User: The target is bifunctional cobalt-precorrin-7 (C(5))-methyltransferase/cobalt-precorrin-6B (C(15))-methyltransferase from Eubacteriales.

Target sequence: MVCGSAPEACTDLPVPTHAFIGGSAGNMREILSLLLARNPRVRIVATAVSLESIAELTDCLTAFPFAETEVVSLQAARDRRAGGYHLMSGQNPIYIFTMQGGGEQT

Starting minibinder sequence: GEEIEEIEEIEDNEDFKIKLYKSKSGFLVLLVEKKKPLKSGKLPESPDPKKEAMRRLFTGPPTHIISIEPSKEEALENAKIAAEVLKELAKQQ

Folding the sequences together gives this model.
Amino acid sequence: MVCGSAPEACTDLPVPTHAFIGGSAGNMREILSLLLARNPRVRIVATAVSLESIAELTDCLTAFPFAETEVVSLQAARDRRAGGYHLMSGQNPIYIFTMQGGGEQT
Amino acid sequence: GEEIEEIEEIEDNEDFKIKLYKSKSGFLVLLVEKKKPLKSGKLPESPDPKKEAMRRLFTGPPTHIISIEPSKEEALENAKIAAEVLKELAKQQ
């Protein structure tokens, strides 16, 4: 936990309103829990390319009380020249998870 | 606990500032500070996944945005993309 043992050290960094997570190394649930504890209305965008990361984020969509979520998959392909042909070369798909905290205040 | 140390200021202009921090445990954090409200909804969708993710993140009225980064190389690349998106938003305001 970034702030668990020294709250004053964490108060030197502003509380995030928006967070981008490009990779978690298996710590996604802990990261999301921390962000929501600091700001119940935080907006989070996370990207994933592995089945393990996608599964972890999918589980997180229901584990936390997000007010809005959206998942999109992007896949691009580009042509390349190979002799007398134009061949399409696909890139790995990436999943983009958008998660909006709903807050605990009414 | 964790101490967060500012190690580099990547961008500072009239609309926003981007800084790189390092925690004692080795986490790298990009902090984006918007100096004024930027309205969302004007940027077109992008086929570039990181730019599209940043577009989805930066739409709305944020004041402080963080990015948790696994390496300095990734942090600098993401900072460049974030700055690009924020400059595009600022031009449309």
């Amino acid at each position: 936990m970034v702030c668990g043992s020294a709250p004053e050290a964490c108060t030197d960094l502003p509380v995030p309103t928006h967070a981008f997570i490009g990779g978690s190394a298996g710590n996604m649930r802990e990261i999301l829990s921390l962000l929501l504890a600091r700001n119940p209305r935080v907006r989070i965008v996370a990207t994933a390319v592995s089945l393990e990361s996608i599964a972890e984020l999918t589980d997180c969509l229901t584990a936390f009380p997000f007010a809005e979520t959206e998942v999109v998959s992007l896949q691009a392909a580009r042509d390349r020249r190979a002799g007398g042909y134009h061949l399409m070369s696909g890139q790995n798909p990436i999943y983009i998870f958008t998660m909006q905290g709903g807050g605990e205040q009414t | 606990g964790e101490e967060i140390e500012e190690i580099e200021e990547i961008e500072d202009n009239e609309d926003f500032k981007i800084k790189l921090y390092k925690s004692k445990s080795g986490f790298l954090v990009l902090l984006v500070e918007k100096k004024k409200p930027l309205k969302s909804g004007k940027l077109p969708e992008s086929p570039d996944p990181k730019k599209e993710a940043m577009r989805r993140l930066f739409t709305g009225p944020p004041t402080h945005i963080i990015s948790i980064e696994p390496s300095k190389e990734e942090a600098l690349e993401n900072a460049k993309i974030a700055a690009e998106v924020l400059k595009e938003l600022a031009k449309q305001q």

Model: All structures and binding effects described here are computed predictions, not laboratory measurements.

User: With the starting binder as the reference, what comes of changing its glutamate 2 to aspartate, proline 49 to glutamate and glutamate 52 to aspartate?

Model: In the binder's first helix, Pro49 rests on target Ile94, and Glu52 on target Leu74 and Ile96; Glu2 has no lasting contact. Computed binding goes down, so the reference stays. The variant cannot be placed reliably, but an added charge and a shorter acidic side chain may suit this hydrophobic patch poorly.

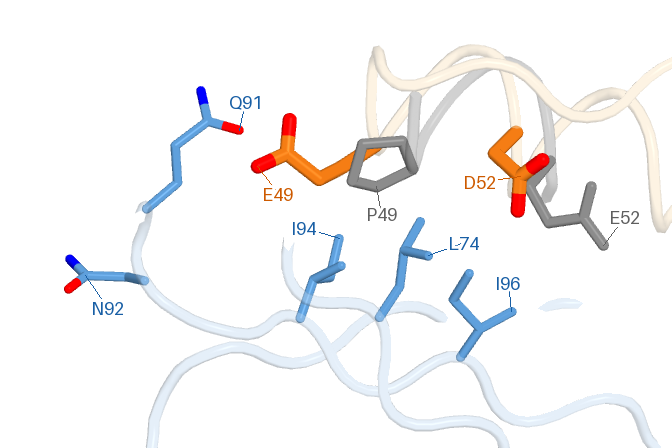
Proline 49 to glutamate and glutamate 52 to aspartate, with old side chains gray, new ones orange, and target residues including Leu74, Ile94 and Ile96 blue. In every panel, a dashed line is a polar contact in that particular model; only those that persist from model to model count as bonds in the text.

User: What about valine 32 to proline, methionine 54 to phenylalanine and histidine 64 to serine?

Model: Val32 makes no regular contact, and helical Met54 lies against target Phe20. His64, in the binder's fourth strand, touches target Pro14 and pairs its backbone with target Thr17 and His18. The modelled interaction gets much stronger, making this the reference. Phe54 meets Phe20, Ser64 keeps the pairing, and binder Leu57 gains packing on target Arg43 and Ile44. Aromatic packing and a less crowded strand may help, though neither is isolated.

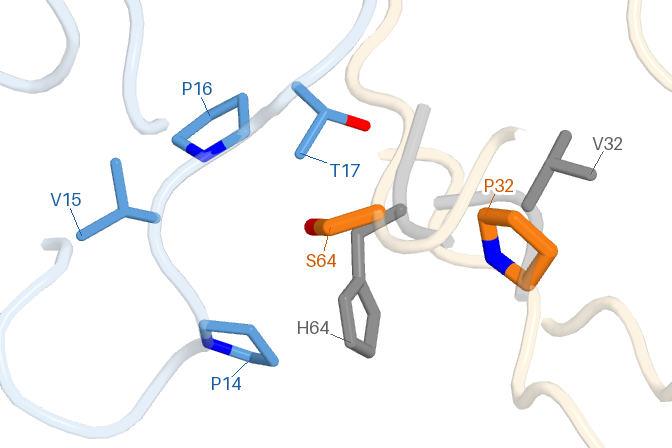
Histidine 64 to serine and valine 32 to proline, with target Pro14 through Thr17.

User: Next is serine 23 to alanine, arginine 56 to lysine and proline 62 to isoleucine.

Model: Helical Arg56 forms a salt bridge with target Glu70, touches target Val72 and hydrogen-bonds through its backbone to target Arg43. Loop residue Pro62 meets target His18, while Ser23 has no partner. The variant is superior by the score and becomes the reference. Lys56 and Ile62 preserve those contacts, binder Leu30 reaches target Leu13, and binder Thr59 gains a backbone hydrogen bond to His18. Removing proline may let the loop settle closer.

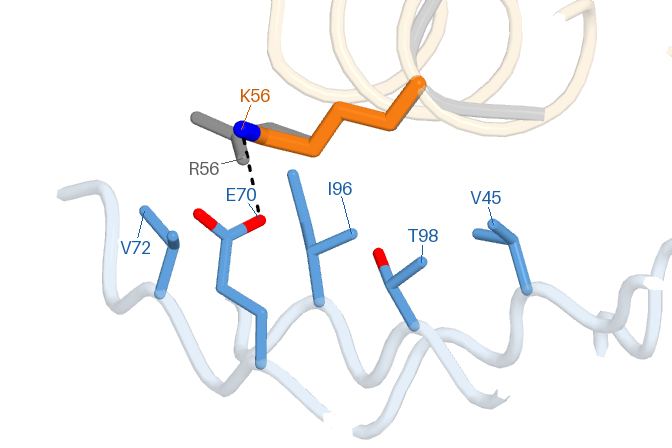
Arginine 56 to lysine, with target Glu70, Val72 and Ile96.

User: How do glycine 1 to valine, leucine 30 to lysine and proline 70 to glutamine fare?

Model: Gly1 is unengaged, Leu30 in the third strand contacts target Leu13, and loop residue Pro70 grazes target Gly22 and Gly23. The modelled interaction gets weaker. The binder shifts, with Gln70 hydrogen-bonding to the Gly23 backbone and Lys30 leaving Leu13. The new bond may not repay the lost hydrophobic contact.

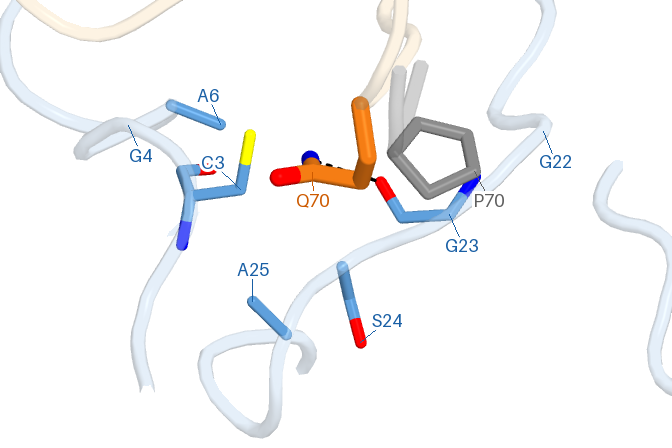
Proline 70 to glutamine, with target Gly22, Gly23 and Ala25.

User: And glutamate 3 to asparagine, lysine 56 to methionine and leucine 57 to serine?

Model: Glu3 lacks a stable partner, and Lys56 pairs with target Glu70. Helical Leu57 nestles among target His18, Ala19, Phe20, Arg43, Ile44 and Val45. Computed binding goes down sharply. Asn3 reaches target Glu8, Met56 trades the salt bridge for target Ile96 and Thr98, and Ser57 packs against Val45 alone. Serine probably leaves the leucine's pocket underfilled.

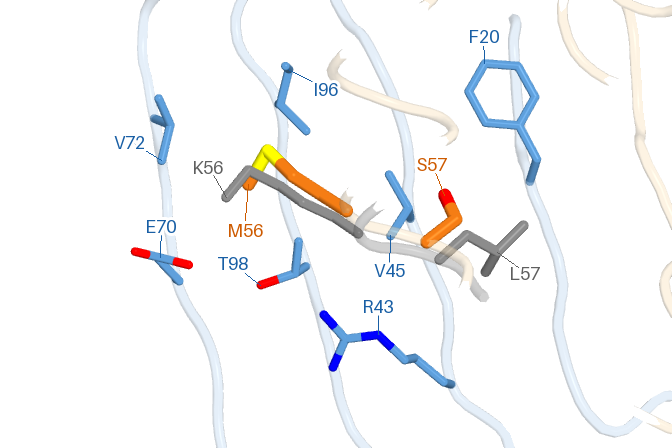
Lysine 56 to methionine and leucine 57 to serine, with target Phe20, Val45 and Glu70.

User: What follows from isoleucine 4 to valine, alanine 53 to leucine and asparagine 78 to lysine?

Model: Ala53 sits against target Ile96, and Asn78, in the second helix, against target Phe20; Ile4 has no consistent contact. This variant is inferior by the score. Leu53 and Lys78 keep those partners, but binder Pro49 and Glu52 lose target Leu74, and Pro49 also loses target Ile94. The bulkier leucine may push that end of the helix away.

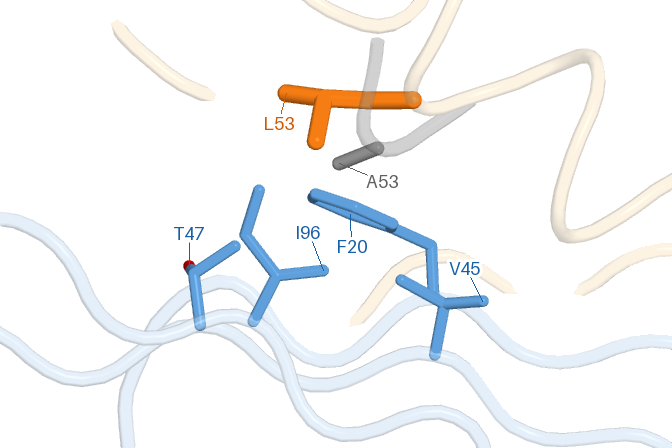
Alanine 53 to leucine, with target Phe20, Val45, Thr47 and Ile96.

User: Consider glutamate 3 to phenylalanine, phenylalanine 54 to valine and glutamate 69 to valine.

Model: Phe54 and strand residue Glu69 both touch target Phe20, whereas Glu3 is free. The modelled interaction gets much weaker. Phe3 finds target Glu8 and Val69 stays on Phe20, but Val54 and binder Leu57 both lose that ring. Valine is probably too short to sustain the cluster from position 54.

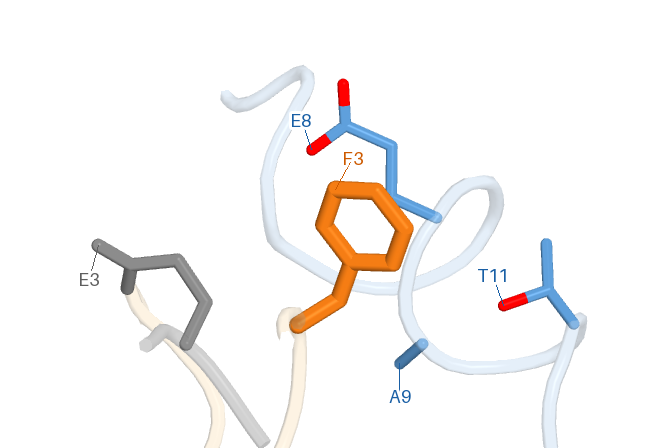
Glutamate 3 to phenylalanine near target Glu8, Ala9 and Thr11, with the old binder laid onto the new pose.

User: What about glycine 1 to tryptophan, isoleucine 66 to methionine and isoleucine 68 to threonine?

Model: On the pairing strand, Ile66 covers target Pro16 and Ala19, and Ile68 meets target Ile31; Gly1 holds nothing. Computed binding goes down. The backbone pairing survives, but Met66 exchanges Ala19 for target Leu35, and Thr68 loses Ile31. This suggests that the strand needs hydrophobic packing as well as hydrogen bonds.

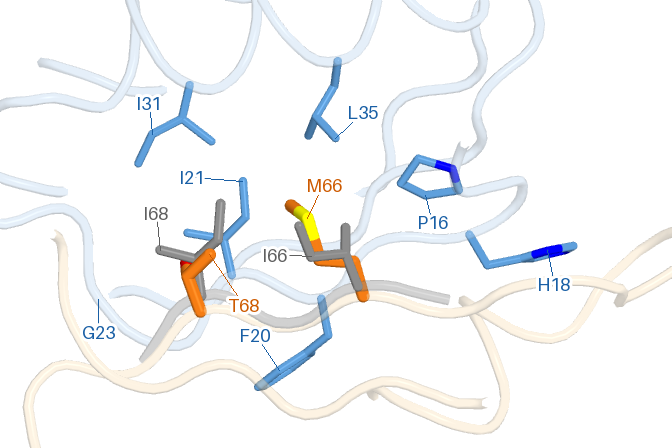
Isoleucine 66 to methionine and isoleucine 68 to threonine, with target Pro16, Ile31 and Leu35.

User: Now take glycine 60 to asparagine, serine 64 to histidine and isoleucine 65 to asparagine.

Model: Gly60 brushes target His18, Ile65 leans on it, and Ser64 pairs with target Thr17 and His18. By the score, the variant is far inferior. The binder moves: Asn60 bonds through its backbone to target Arg43, His64 loses the pairing, and Asn65 only skims target Leu74. Since histidine 64 pairs normally in the starting design, the asparagines may be what unsettles the strand.

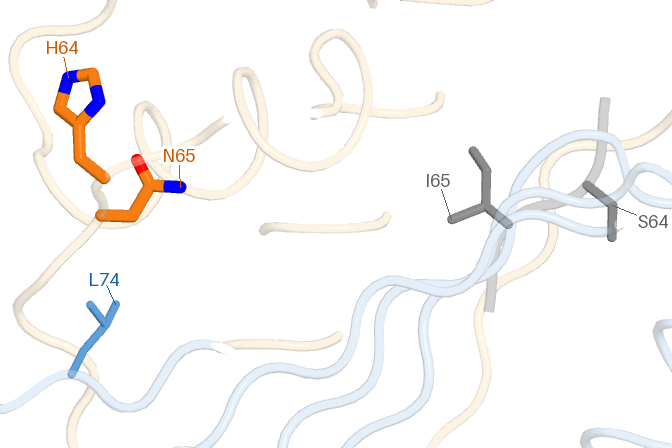
Serine 64 to histidine and isoleucine 65 to asparagine, with target Leu74 and the old binder laid onto the new pose.

User: How about glutamate 52 to tyrosine, leucine 57 to phenylalanine and phenylalanine 58 to glutamine?

Model: Glu52 lies on target Leu74 and Ile96, Leu57 fills its pocket, and Phe58 lightly touches target His18. Computed binding goes down steeply. Tyr52 adds target Val72, Gln58 disengages, and Phe57 loses target Arg43 and Ile44. A rigid ring may fit the pocket poorly despite being hydrophobic.

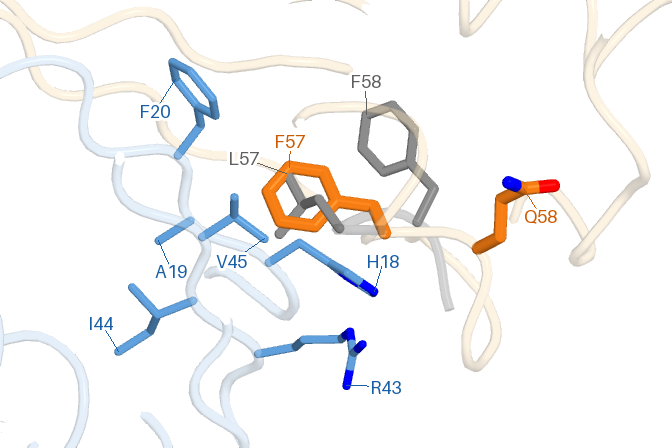
Leucine 57 to phenylalanine and phenylalanine 58 to glutamine, with target His18, Phe20 and Arg43.

User: And leucine 57 to asparagine, glycine 60 to phenylalanine and isoleucine 68 to asparagine?

Model: Leu57 sits between target Phe20 and Val45, Gly60 skirts target His18, and Ile68 touches target Ile31. The modelled interaction gets far weaker. No dependable arrangement emerges, so the new contacts are unknown. Placing polar amides at two hydrophobic sites is a plausible cause.

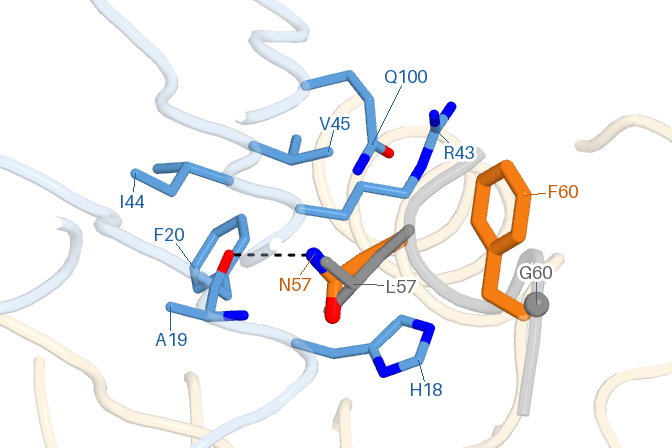
Leucine 57 to asparagine and glycine 60 to phenylalanine, with target His18, Arg43 and Val45.

User: What happens with lysine 24 to arginine, isoleucine 66 to lysine and isoleucine 68 to leucine?

Model: Lys24 has no fixed partner, Ile66 rests on target Pro16 and Ala19, and Ile68 on target Ile31. The result is greatly inferior by the score. The binder's placement becomes uncertain. Burying a charge at position 66 is a likely problem, though leucine's different branching at 68 could contribute.

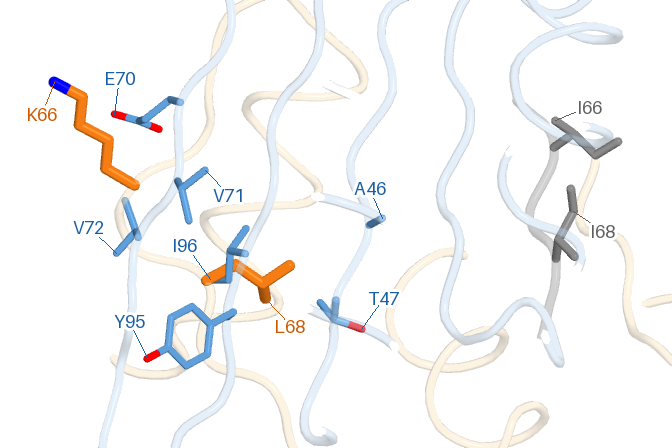
Isoleucine 68 to leucine and isoleucine 66 to lysine, laid onto the earlier design's pose, with target Thr47, Val72 and Ile96.

User: Next come leucine 57 to methionine, isoleucine 62 to valine and isoleucine 65 to leucine.

Model: All three touch target His18, with Leu57 also reaching target Arg43 and Ile44. Computed binding goes down a long way. The His18 contacts persist, but Met57 no longer packs against Arg43 or Ile44, and binder Ser67 leaves target Phe20. Even among such similar side chains, shape seems to matter, perhaps most at 57.

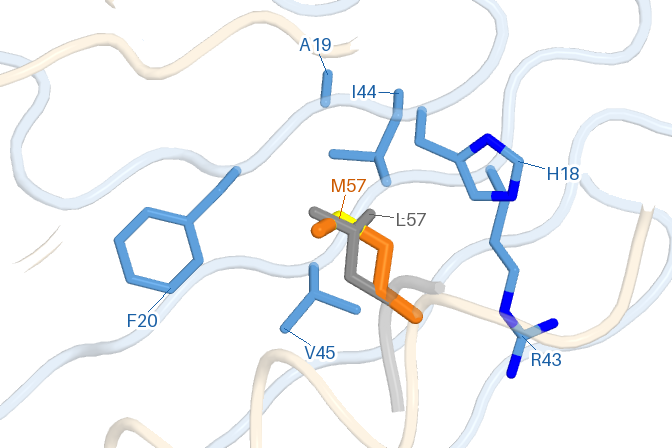
Leucine 57 to methionine, with target His18, Phe20, Arg43 and Ile44.

User: What of threonine 59 to glutamate, serine 67 to isoleucine and valine 85 to leucine?

Model: Loop residue Thr59 touches target Arg43 and bonds through its backbone to target His18. Strand residue Ser67 meets target Phe20, and Val85 is outside the interface. The modelled interaction gets stronger, and this variant becomes the reference. Glu59 adds a salt bridge to Arg43, while Ile67 offers Phe20 a larger hydrophobic surface. Either might help, but their effects cannot be separated from that of Leu85.

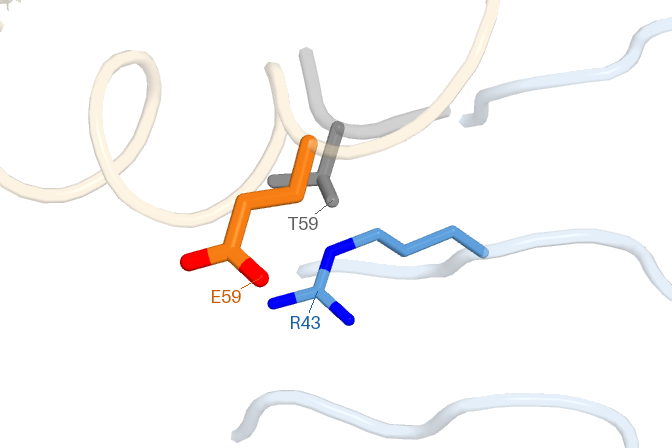
Threonine 59 to glutamate, with target Arg43.

User: Then alanine 23 to glycine, glutamate 59 to glutamine and isoleucine 67 to glutamate?

Model: Glu59 bridges to target Arg43, Ile67 lies on target Phe20, and Ala23 has no partner. Computed binding is about level, so the reference stays. Gln59 touches Arg43 without the salt bridge, and Glu67 still meets Phe20. Apparently neither the charge at 59 nor a fully hydrophobic residue at 67 is essential.

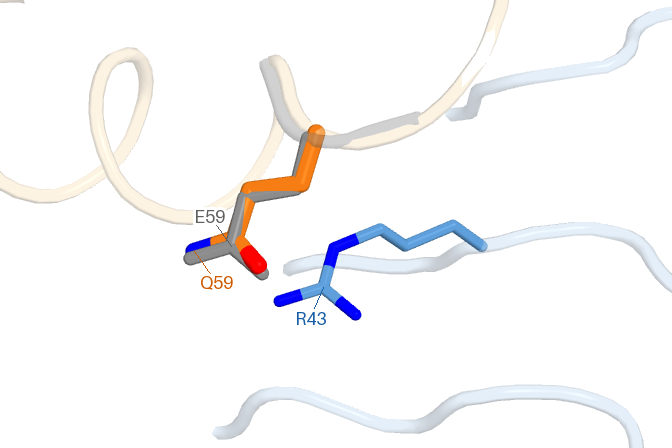
Glutamate 59 to glutamine, with target Arg43.

User: How do alanine 23 to valine, serine 25 to asparagine and glutamate 69 to glutamine compare?

Model: Of these, only Glu69 has a steady partner, target Gly22. The variant roughly ties by the score and is not kept. Val23 reaches target Met1 and Val2, Asn25 grazes target Ser5, and Gln69 stays on Gly22. Contacts with a possibly mobile chain end may add little.

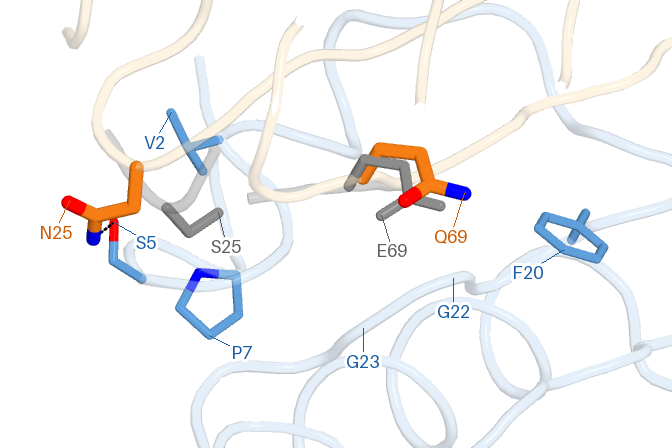
Glutamate 69 to glutamine and serine 25 to asparagine, with target Val2, Ser5 and Gly22.

User: What about lysine 50 to aspartate, lysine 56 to leucine and isoleucine 66 to leucine?

Model: Lys50 is unengaged, Lys56 contacts target Glu70, Val72 and Arg43, and Ile66 covers target Pro16 and Ala19. The modelled interaction hardly changes, leaving the reference in place. Leu66 preserves its position's contacts, while Leu56 retains only the backbone bond to Arg43. The Glu70 salt bridge therefore looks dispensable.

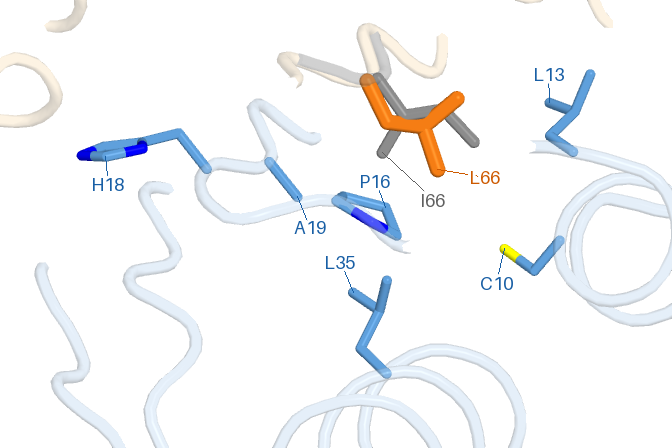
Isoleucine 66 to leucine, with target Pro16, His18 and Ala19.

User: And leucine 30 to proline, isoleucine 68 to tryptophan and glutamate 69 to lysine?

Model: Leu30 touches target Leu13, and Glu69 target Gly22. Ile68 lies against target Ile21 and Ile31 and pairs with the backbone of target Phe20 and Gly22. Computed binding goes down. Pro30 keeps Leu13 and Lys69 hydrogen-bonds to Gly22, but Trp68 loses Ile21 and its own bond to Gly22. Tryptophan may be too bulky here, and proline may strain the binder's third strand.

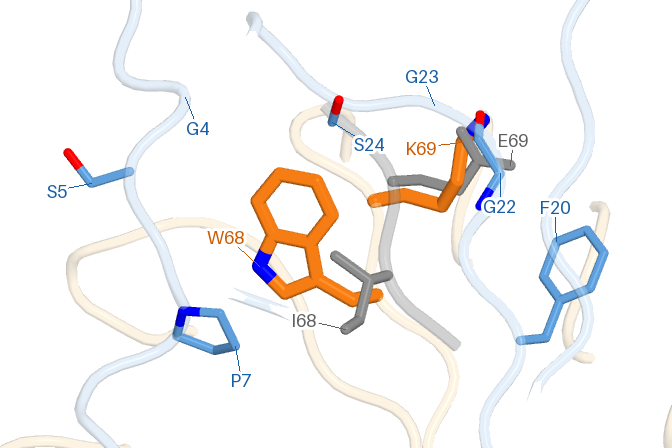
Isoleucine 68 to tryptophan and glutamate 69 to lysine, with target Phe20, Gly22 and Gly23.

User: Which design is best overall?

Model: The current reference, which is far superior to the start by the score and has a confidently predicted interface. It carries Ala23, Pro32, Phe54, Lys56, Glu59, Ile62, Ser64, Ile67 and Leu85.

Final sequence: GEEIEEIEEIEDNEDFKIKLYKAKSGFLVLLPEKKKPLKSGKLPESPDPKKEAFRKLFEGPITSIIIIEPSKEEALENAKIAAELLKELAKQQ

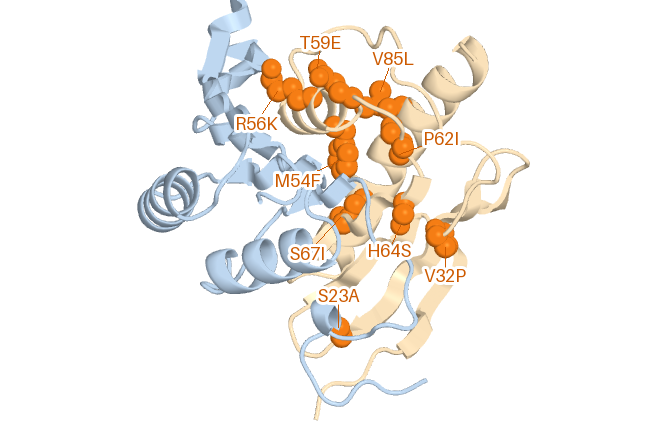
The final complex, with the target pale blue, the binder pale orange and side chains that differ from the start as orange spheres.

User: What does this target want from a binder?

Model: The predictions favor a strand, binder positions 64 to 68, that pairs with the target backbone from Thr17 to Gly22, beside a helix covering target Phe20, Val45 and Ile96. Because substitutions come in groups, individual preferences are inferences. On the helix, they point to leucine at 57, a large hydrophobic residue such as phenylalanine at 54, and a small one at 53. On the strand, they point to serine at 64, isoleucine at 65 and 68, and isoleucine or leucine at 66.

Positions 56, 59 and 67 appear more tolerant, and salt bridges seem to matter less than close packing. The predictions argue against reshaping binder Leu57, putting polar or charged side chains at 65, 66 or 68, and crowding 53 or 68.